Redesigning a minibinder for a Listeria SMI1/KNR4 family protein

The target was an SMI1/KNR4 family protein from Listeria: MYKKVIKTYKKNFKGVGLPSLLKEMLYIDEFVEEYGIAEGFMLRNENSDEVHSSMLRISMERTEILEKFIFLAQADGTGSNYSIFRLNLSTPIEENPVVFFGSEGEILFAAANFNDWLRVISTGVEPNAFDTPLEYRINEDDMGDSTDEFRDWLETKGVKPIINNQKEVDALVAKADKYIPEIIEILNMCK

The starting minibinder had this sequence: GKTMAELKAEKRSLYEQIIPIVDGFVELETAGDQSAAAKQRDADLLRQIMVVKSKLDHTKALMAQ

Here is the predicted structure of the unmutated complex.
């Protein structure tokens, strides 16, 4: 059990509350550790505001911007990240889209909401940010060490995993494109 | 020795044992109960998950051979 990681996530979601399924994931070591759920994926001990201050190149004092993002996970082996993008502070946390912050400066959408994000990462593969939109190139022969266990767990929670279905994952990622105007507005505030 | 099929079945069975233990941790956290009984249940859950985790690590090591 990764007690430091659990503590950090509780702190990052203080005042909002952890999504119920994320809370469960944090107690399952195979879902926390690198290479568990997916290639390069990790539930990391990271301070949310520090991550976003760095990725957006803004001061830690810009709390009006930093509160719009909550760190979710490391997305790939290069240090790219997933974060919840809060459309507004009254939207239930699971209904907000998930943003990918790429190590090369990419800012792309991974999913339209938290459940879609769980389905996207159940592909077991790293995101590819070479082009837009973000791409998850299915490779059932090269997944995380515990992708099968994660897929099984998702089914027990009524969340359908994506198993060898490129069209389905592409459709889920594209679903978040409707939030592009909202992220652009926030990025303009960072200038 | 166990076959790969037997090791995979054992891994699945151990994982299935982890889930209700995790449910127990989440229940305790949600209740926020600080009583001696809640602290004892937390300690019992910790002991249980460490046993299952040890068996799971061993099974994974055998599967890697």
């Amino acid at each position: 059990m990764y007690k430091k990681v659990i503590k950090t996530y509780k702190k990052n979601f203080k005042g909002v509350g952890l999504p119920s399924l994320l809370k469960e994931m944090l107690y399952i070591d195979e879902f926390v550790e690198e290479y568990g759920i997916a290639e390069g994926f990790m539930l990391r001990n990271e301070n949310s505001d520090e991550v976003h201050s760095s990725m957006l190149r803004i001061s830690m004092e810009r709390t009006e911007i930093l509160e719009k993002f909550i760190f979710l996970a490391q997305a790939d082996g290069t240090g790219s990240n997933y974060s919840i993008f809060r459309l507004n502070l009254s939207t239930p946390i699971e209904e907000n889209p998930v943003v990918f912050f790429g190590s090369e400066g990419e800012i792309l959408f991974a999913a339209a909401n938290f459940n879609d994000w769980l389905r996207v990462i159940s592909t077991g593969v790293e995101p590819n940010a070479f082009d837009t939109p973000l791409e998850y190139r299915i490779n059932e022969d090269d997944m995380g060490d515990s992708t099968d266990e994660f897929r099984d767990w998702l089914e027990t929670k009524g969340v359908k995993p994506i198993i060898n279905n490129q069209k389905e994952v592409d459709a889920l990622v594209a679903k978040a494109d409707k939030y592009i105007p909202e992220i652009i507005e926030i990025l303009n505030m960072c200038k | 020795g166990k076959t790969m099929a037997e090791l995979k079945a054992e891994k699945r069975s151990l994982y299935e044992q982890i889930i209700p233990i995790v449910d127990g941790f989440v229940e305790l956290e949600t209740a926020g109960d600080q009583s001696a009984a809640a602290k004892q249940r937390d300690a019992d859950l910790l002991r249980q998950i460490m046993v299952v985790k040890s068996k799971l690590d061993h099974t994974k090591a055998l599967m890697a051979q």

Every structure and outcome below reflects how a computational model saw the interface, and none was measured in a lab.

The first candidate combined I49->V and K60->L in the binder's second helix, and predicted binding was far weaker. I49 had only grazed the target's Y27, while K60 had formed salt bridges with the target's E30 and E33. The candidate could not be placed reliably on the target. Losing a positive charge beside those acids is a plausible cause, though neither substitution was tested alone.

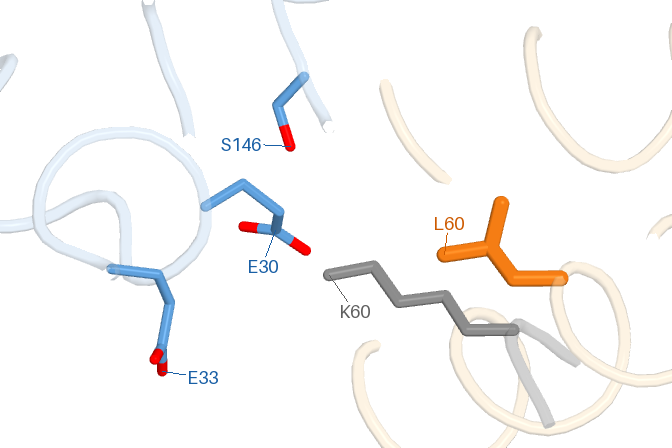
K60->L near the target's E30, E33 and S146, with the old side chain in gray, the new one in orange and target residues in blue. Here and below, any dashes link polar atoms that lie close in one sampled model; the text follows the consensus of the predictions, so the two can differ.

K53->R, also in the second helix, scored level with the parent sequence. The lysine had rested against the target's D29 and formed a salt bridge with it. Arginine did the same and also reached the target's E30, but the extra pairing brought no predicted benefit, so lysine stayed.

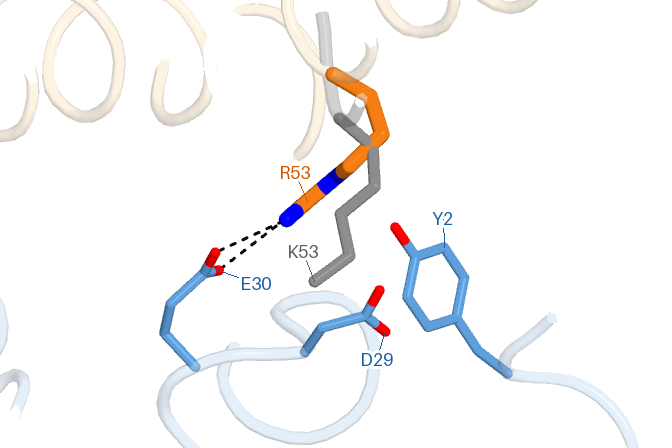
K53->R beside the target's Y2, D29 and E30.

Y15->L and E29->L, both in the first helix, were together predicted to impair binding. Y15 had packed against the target's I28, F31 and E149 and hydrogen bonded to the backbone of E149. The binder's E29 had paired with the target's K10 and leaned on K23. Leucine offers neither a hydrogen-bonding side chain nor a charge, so either substitution could explain why no dependable binding mode emerged.

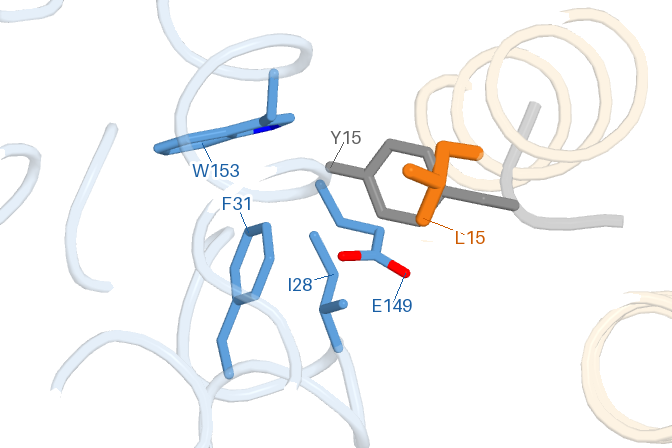
Y15->L among the target's I28, F31, E149 and W153.

K8->E, in the first helix, produced a large predicted loss. K8 had no consistent partner on the target and the candidate's placement was uncertain, so contacts did not explain the result. Possibly the charge reversal made this end of the binder less compatible with the target's acidic surface.

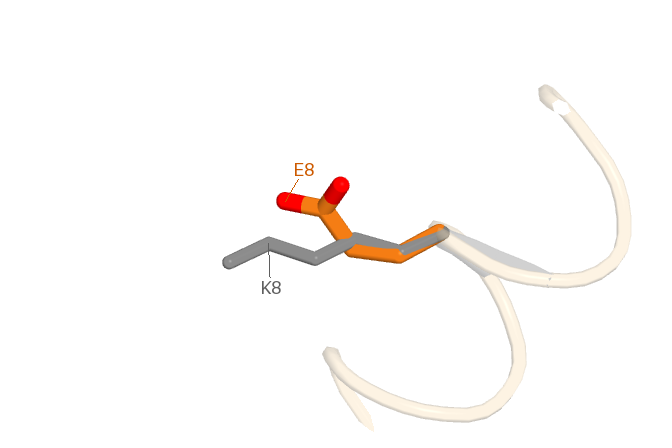
K8->E laid onto the parent sequence's pose, with no target residue near enough to draw.

The next candidate carried I19->T and E29->D in the first helix and V51->P in the second. It was predicted to improve binding and became the parent sequence. The shorter aspartate at binder position 29 kept the salt bridge to the target's K10, added one to K23, and both packed against and hydrogen bonded to Y27. The binder's V26 also settled against that tyrosine. T19 brushed the target's W153, where isoleucine had made no lasting contact, and position 51 had no regular partner before or after. The contacts made aspartate the likeliest contributor, but the substitutions were not separated, and proline usually strains a helix.

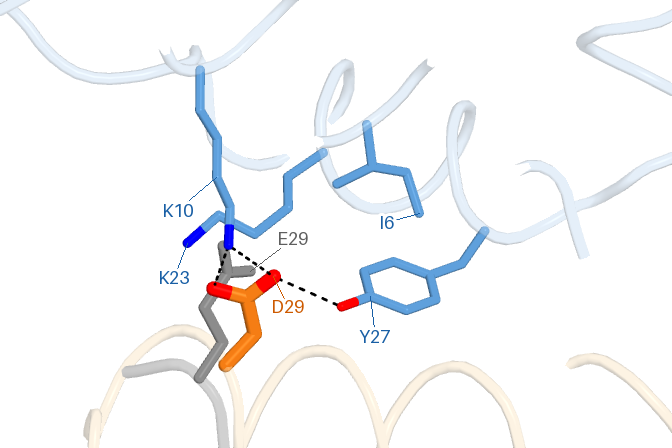
E29->D with the target's I6, K10, K23 and Y27.

R12->L, Y15->F and K53->G came next. Together they scored above the parent sequence and were carried forward. In the first helix, L12 gave up arginine's salt bridges to the target's D148 and D152 and lay against E149, while F15 kept the ring's packing on I28, F31 and E149 but no longer met W153. G53 lost lysine's salt bridges to the target's D29 and E30 and only skimmed Y2. Elsewhere, the binder's F25 and D42 engaged the target's K3, and its I49 met the target's Y2. With so much charge pairing removed, a helpful substitution could have been masking a costly one.

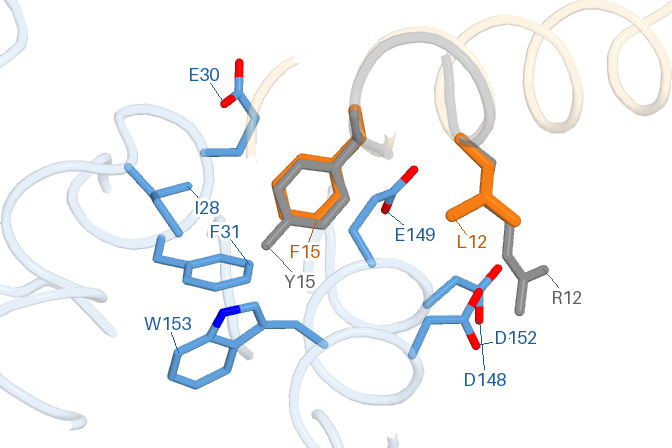
Y15->F and R12->L near the target's I28, F31, D148, E149, D152 and W153.

Reversing one of those with L12->R left predicted binding essentially unchanged. Arginine traded leucine's contact with the target's E149 for packing on D148 and salt bridges to D148 and D152. Exposed salt bridges often yield little net energy, because the charges must shed water to pair, which may have applied here. The parent sequence kept leucine.

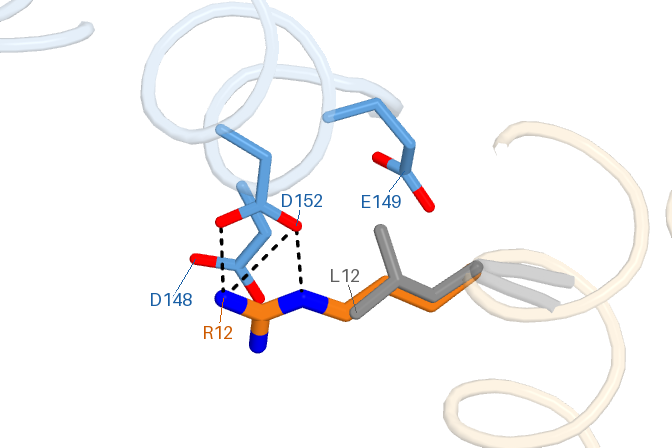
L12->R beside the target's D148, E149 and D152.

The binder substitution D29->T was expected to reduce affinity sharply. Aspartate had tied together the target's K10, K23 and Y27, and with threonine the model found no convincing arrangement. Threonine can hydrogen bond, but it is uncharged and its branched shape is less suited to a helix. This single change suggested that the target's lysines call for an acid here.

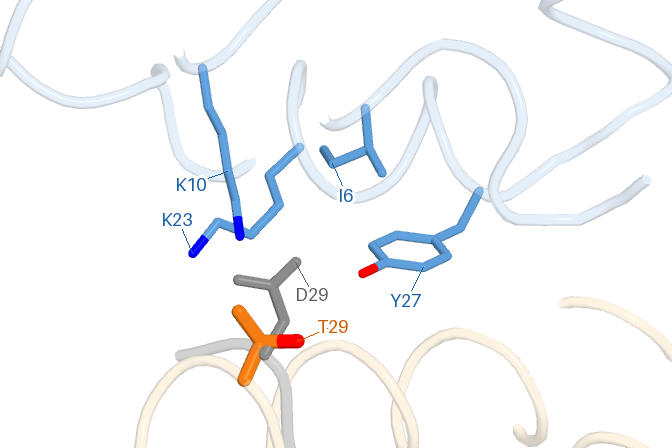
D29->T laid onto the parent sequence's pose, near the target's I6, K10, K23 and Y27.

L12->R was then paired with G53->K, giving a predicted gain and a new parent sequence. R12 again bridged to the target's D148 and D152, and K53 recovered the salt bridge to the target's D29, although the binder's F25 and I49 lost their packing on the target's K3 and Y2. Since L12->R alone had been neutral, lysine appeared to make the difference, at least alongside R12, whether through its charge or by supporting the helix better than glycine. This sequence also differed from the one that introduced aspartate 29 only by Y15->F, which pointed to a predicted advantage for phenylalanine over tyrosine.

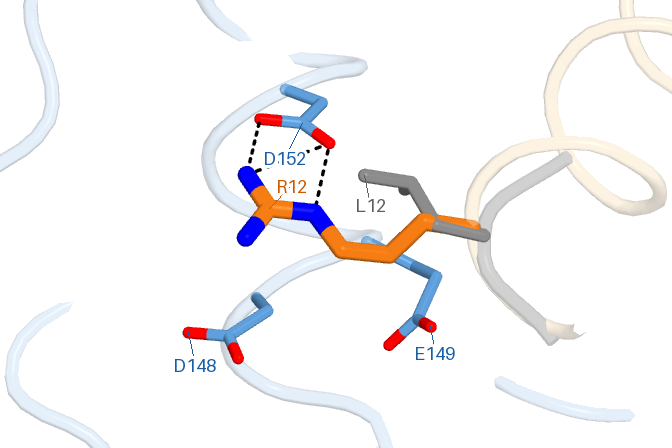
L12->R with the target's D148, E149 and D152.

A candidate with F15->Q, D23->N and K60->M scored far below the parent sequence. Where phenylalanine had packed on the target's I28, F31 and E149, glutamine made only glancing contact with E30 and E149. N23, in the first helix, lost aspartate's salt bridge to the target's K157, and M60 lost lysine's links to the target's E30 and E33. The binder shifted, and its K11 gave up hydrogen bonds to the target's D145 and S146. Packing and charge pairing went together, so no single substitution could be blamed.

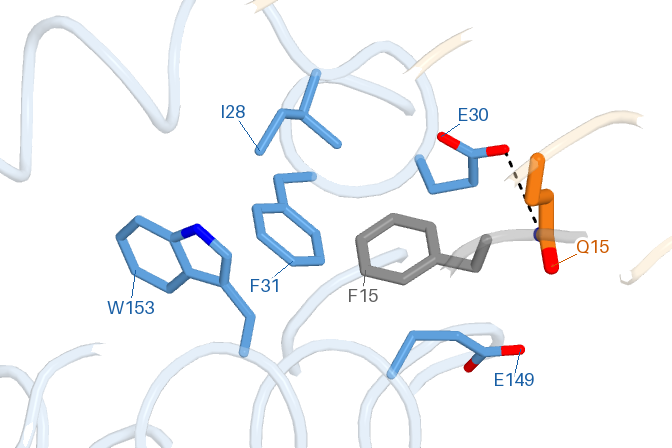
F15->Q among the target's I28, E30, F31, E149 and W153.

D23->E alone was expected to enhance affinity, and it joined the parent sequence. Both acids formed a salt bridge with the target's K157 while sitting near the like-charged E24, so their partners did not account for the gain. Glutamate's extra length may have allowed a better compromise between attraction and repulsion. In the models of this new parent sequence, the binder's F15 lay against the target's V32, Y35, S146 and E149, and its K53 paired with the target's E33.

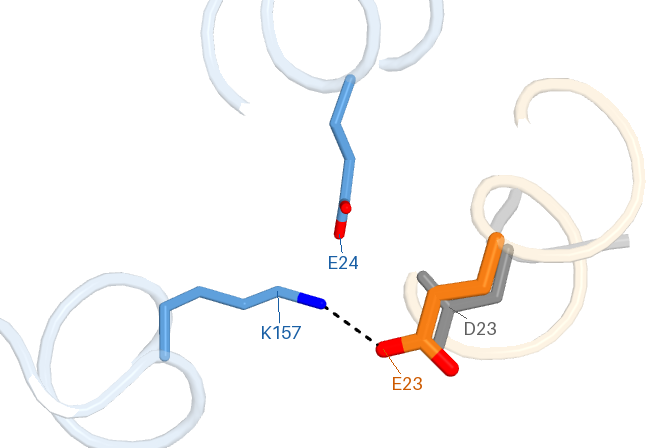
D23->E near the target's E24 and K157.

With F15->E and E16->D, predicted binding was much weaker, and no trustworthy pose was found. The first substitution replaced a packed aromatic ring with an acid next to the target's E149. The second shortened a side chain near the target's D152 while keeping its like charge. Position 15 looked the more probable source of trouble.

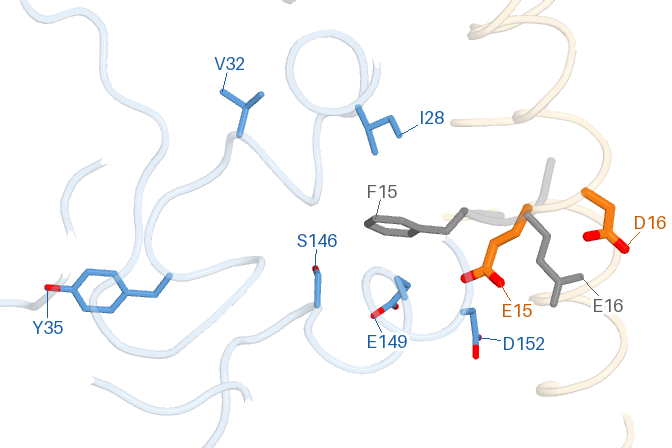
F15->E and E16->D near the target's V32, Y35, S146, E149 and D152.

F15->D by itself was predicted to impair binding severely. The binder again lacked a well-defined position, and this time one substitution was responsible. Aspartate probably could not replace the ring's packing on the target's V32 and Y35, and its charge would be unwelcome beside E149.

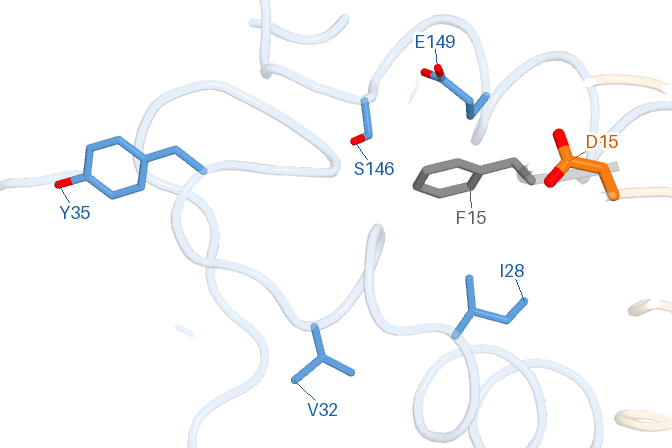
F15->D among the target's I28, V32, Y35, S146 and E149.

R12->K with I49->M scored about the same as the parent sequence and was not kept. K12 held the salt bridge to the target's D152 but dropped arginine's contacts with D148 and E149. M49 sat against the target's F31, as isoleucine had. Both positions seemed to accept a chemically similar replacement.

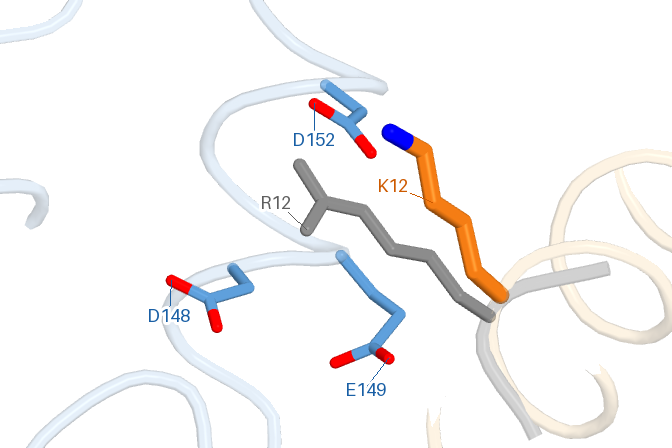
R12->K beside the target's D148, E149 and D152.

F15->V with K53->R made no appreciable difference to predicted binding, and the parent sequence stood. Valine touched the target's E30 and E149, giving up the ring's contacts with V32, Y35 and S146. R53 paired with the target's D29 and E30 in place of E33. Meanwhile, the binder's T19 gained packing on the target's W153, and the binder's D29 lost its hydrogen bond to Y27. A ring at position 15 was therefore dispensable in this combination, perhaps because valine remained nonpolar and other contacts compensated.

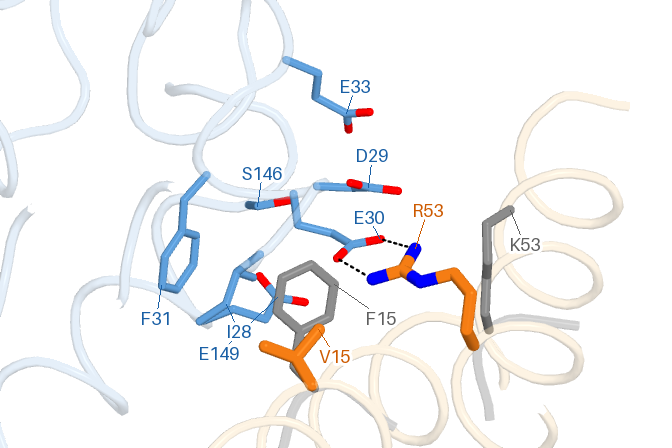
F15->V and K53->R near the target's I28, D29, E30, F31, E33 and E149.

L56->G, in the second helix, scored on a par with the parent sequence and was not adopted. Leucine's packing on the target's V32 disappeared, as did the bridge from the binder's K53 to the target's E33. The binder's K60 swapped a hydrogen bond to the backbone of the target's V32 for one to that of E34, and its D42 gained one to the target's Y2. The interface seemed able to adjust around the missing side chain.

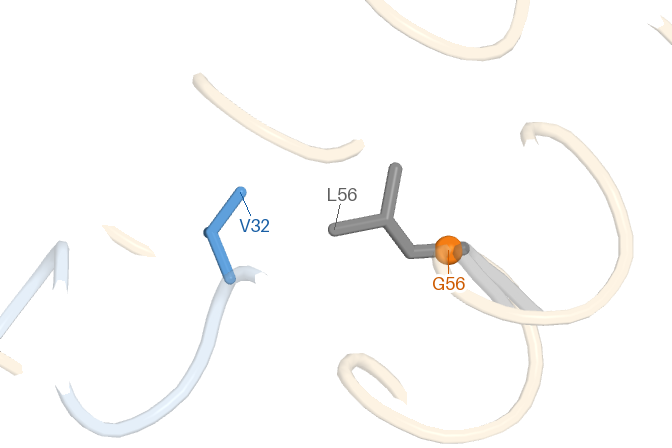
L56->G beside the target's V32.

Combining F15->K, D29->T and L56->Y in the binder gave a large predicted loss. The binder adopted a different pose altogether. K15 left phenylalanine's site to pair with the target's E34, close to the like-charged R44. T29 lay on the target's S54 instead of engaging K10, K23 and Y27, and position 56 moved from the target's V32 to G77, T78 and E126. The new contacts evidently did not make up for the old ones, and D29->T had already been damaging alone in an earlier parent sequence.

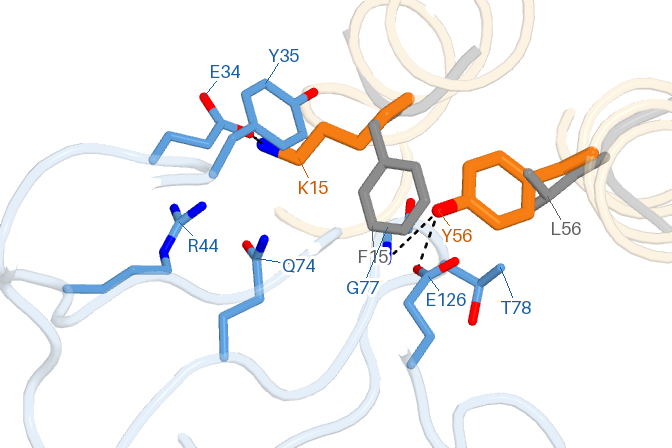
F15->K and L56->Y, with the old binder laid onto the new pose, near the target's E34, R44, G77, T78 and E126.

K8->L left predicted binding about where it was, and lysine was retained. Either side chain made only faint contact with the target's E149. A positive charge thus seemed unnecessary here, suggesting that the earlier K8->E result came from adding an acid more than from removing lysine.

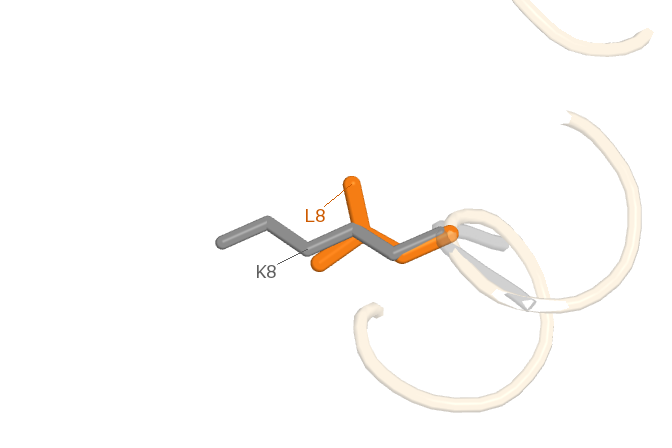
K8->L, with no target residue near enough to draw.

The best design overall was the candidate that introduced D23->E. It carried Y15->F, I19->T, D23->E, E29->D and V51->P relative to the start, with far stronger predicted binding and a confidently modelled interface.

Its sequence was: GKTMAELKAEKRSLFEQITPIVEGFVELDTAGDQSAAAKQRDADLLRQIMPVKSKLDHTKALMAQ

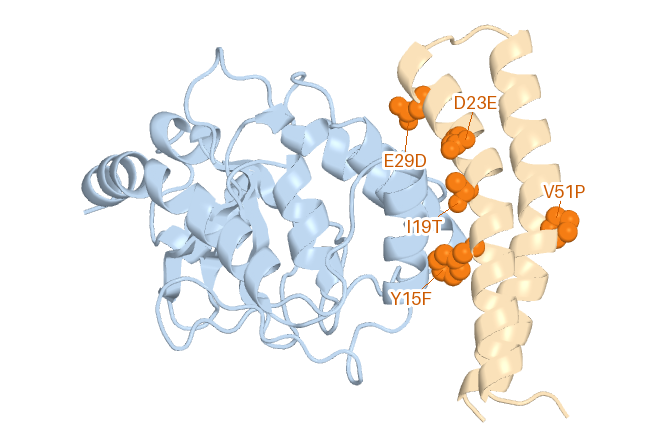
The whole final complex, with the target in pale blue, the binder in pale orange and the side chains that differ from the start as orange spheres.

Against this target, the predictions favored a nonpolar center flanked by matched charges. Binder position 15 did well with phenylalanine and tolerated valine alongside R53, while leucine was tried only with another change and remained unresolved. The binder's V22, F25, V26, L46 and I49 supplied further hydrophobic packing around the target's Y27, I28 and F31, although of these only position 49 was varied.

Around that center, the predictions favored acids facing the target's lysines: aspartate at binder position 29 for K10, K23 and the neighboring Y27, and glutamate at 23 for K157. Basic side chains suited the target's acidic stretches, with the binder's K53 and K60 by the target's D29 to E33, and its K11 and R12 by the target's D145 to D152, though position 12 also accepted leucine or lysine. The changes to avoid were an acid at binder position 8 or 15 and the loss of the acid at 29. On evidence from combined substitutions only, the predictions also discouraged glutamine or lysine at 15 and a nonpolar replacement for K60.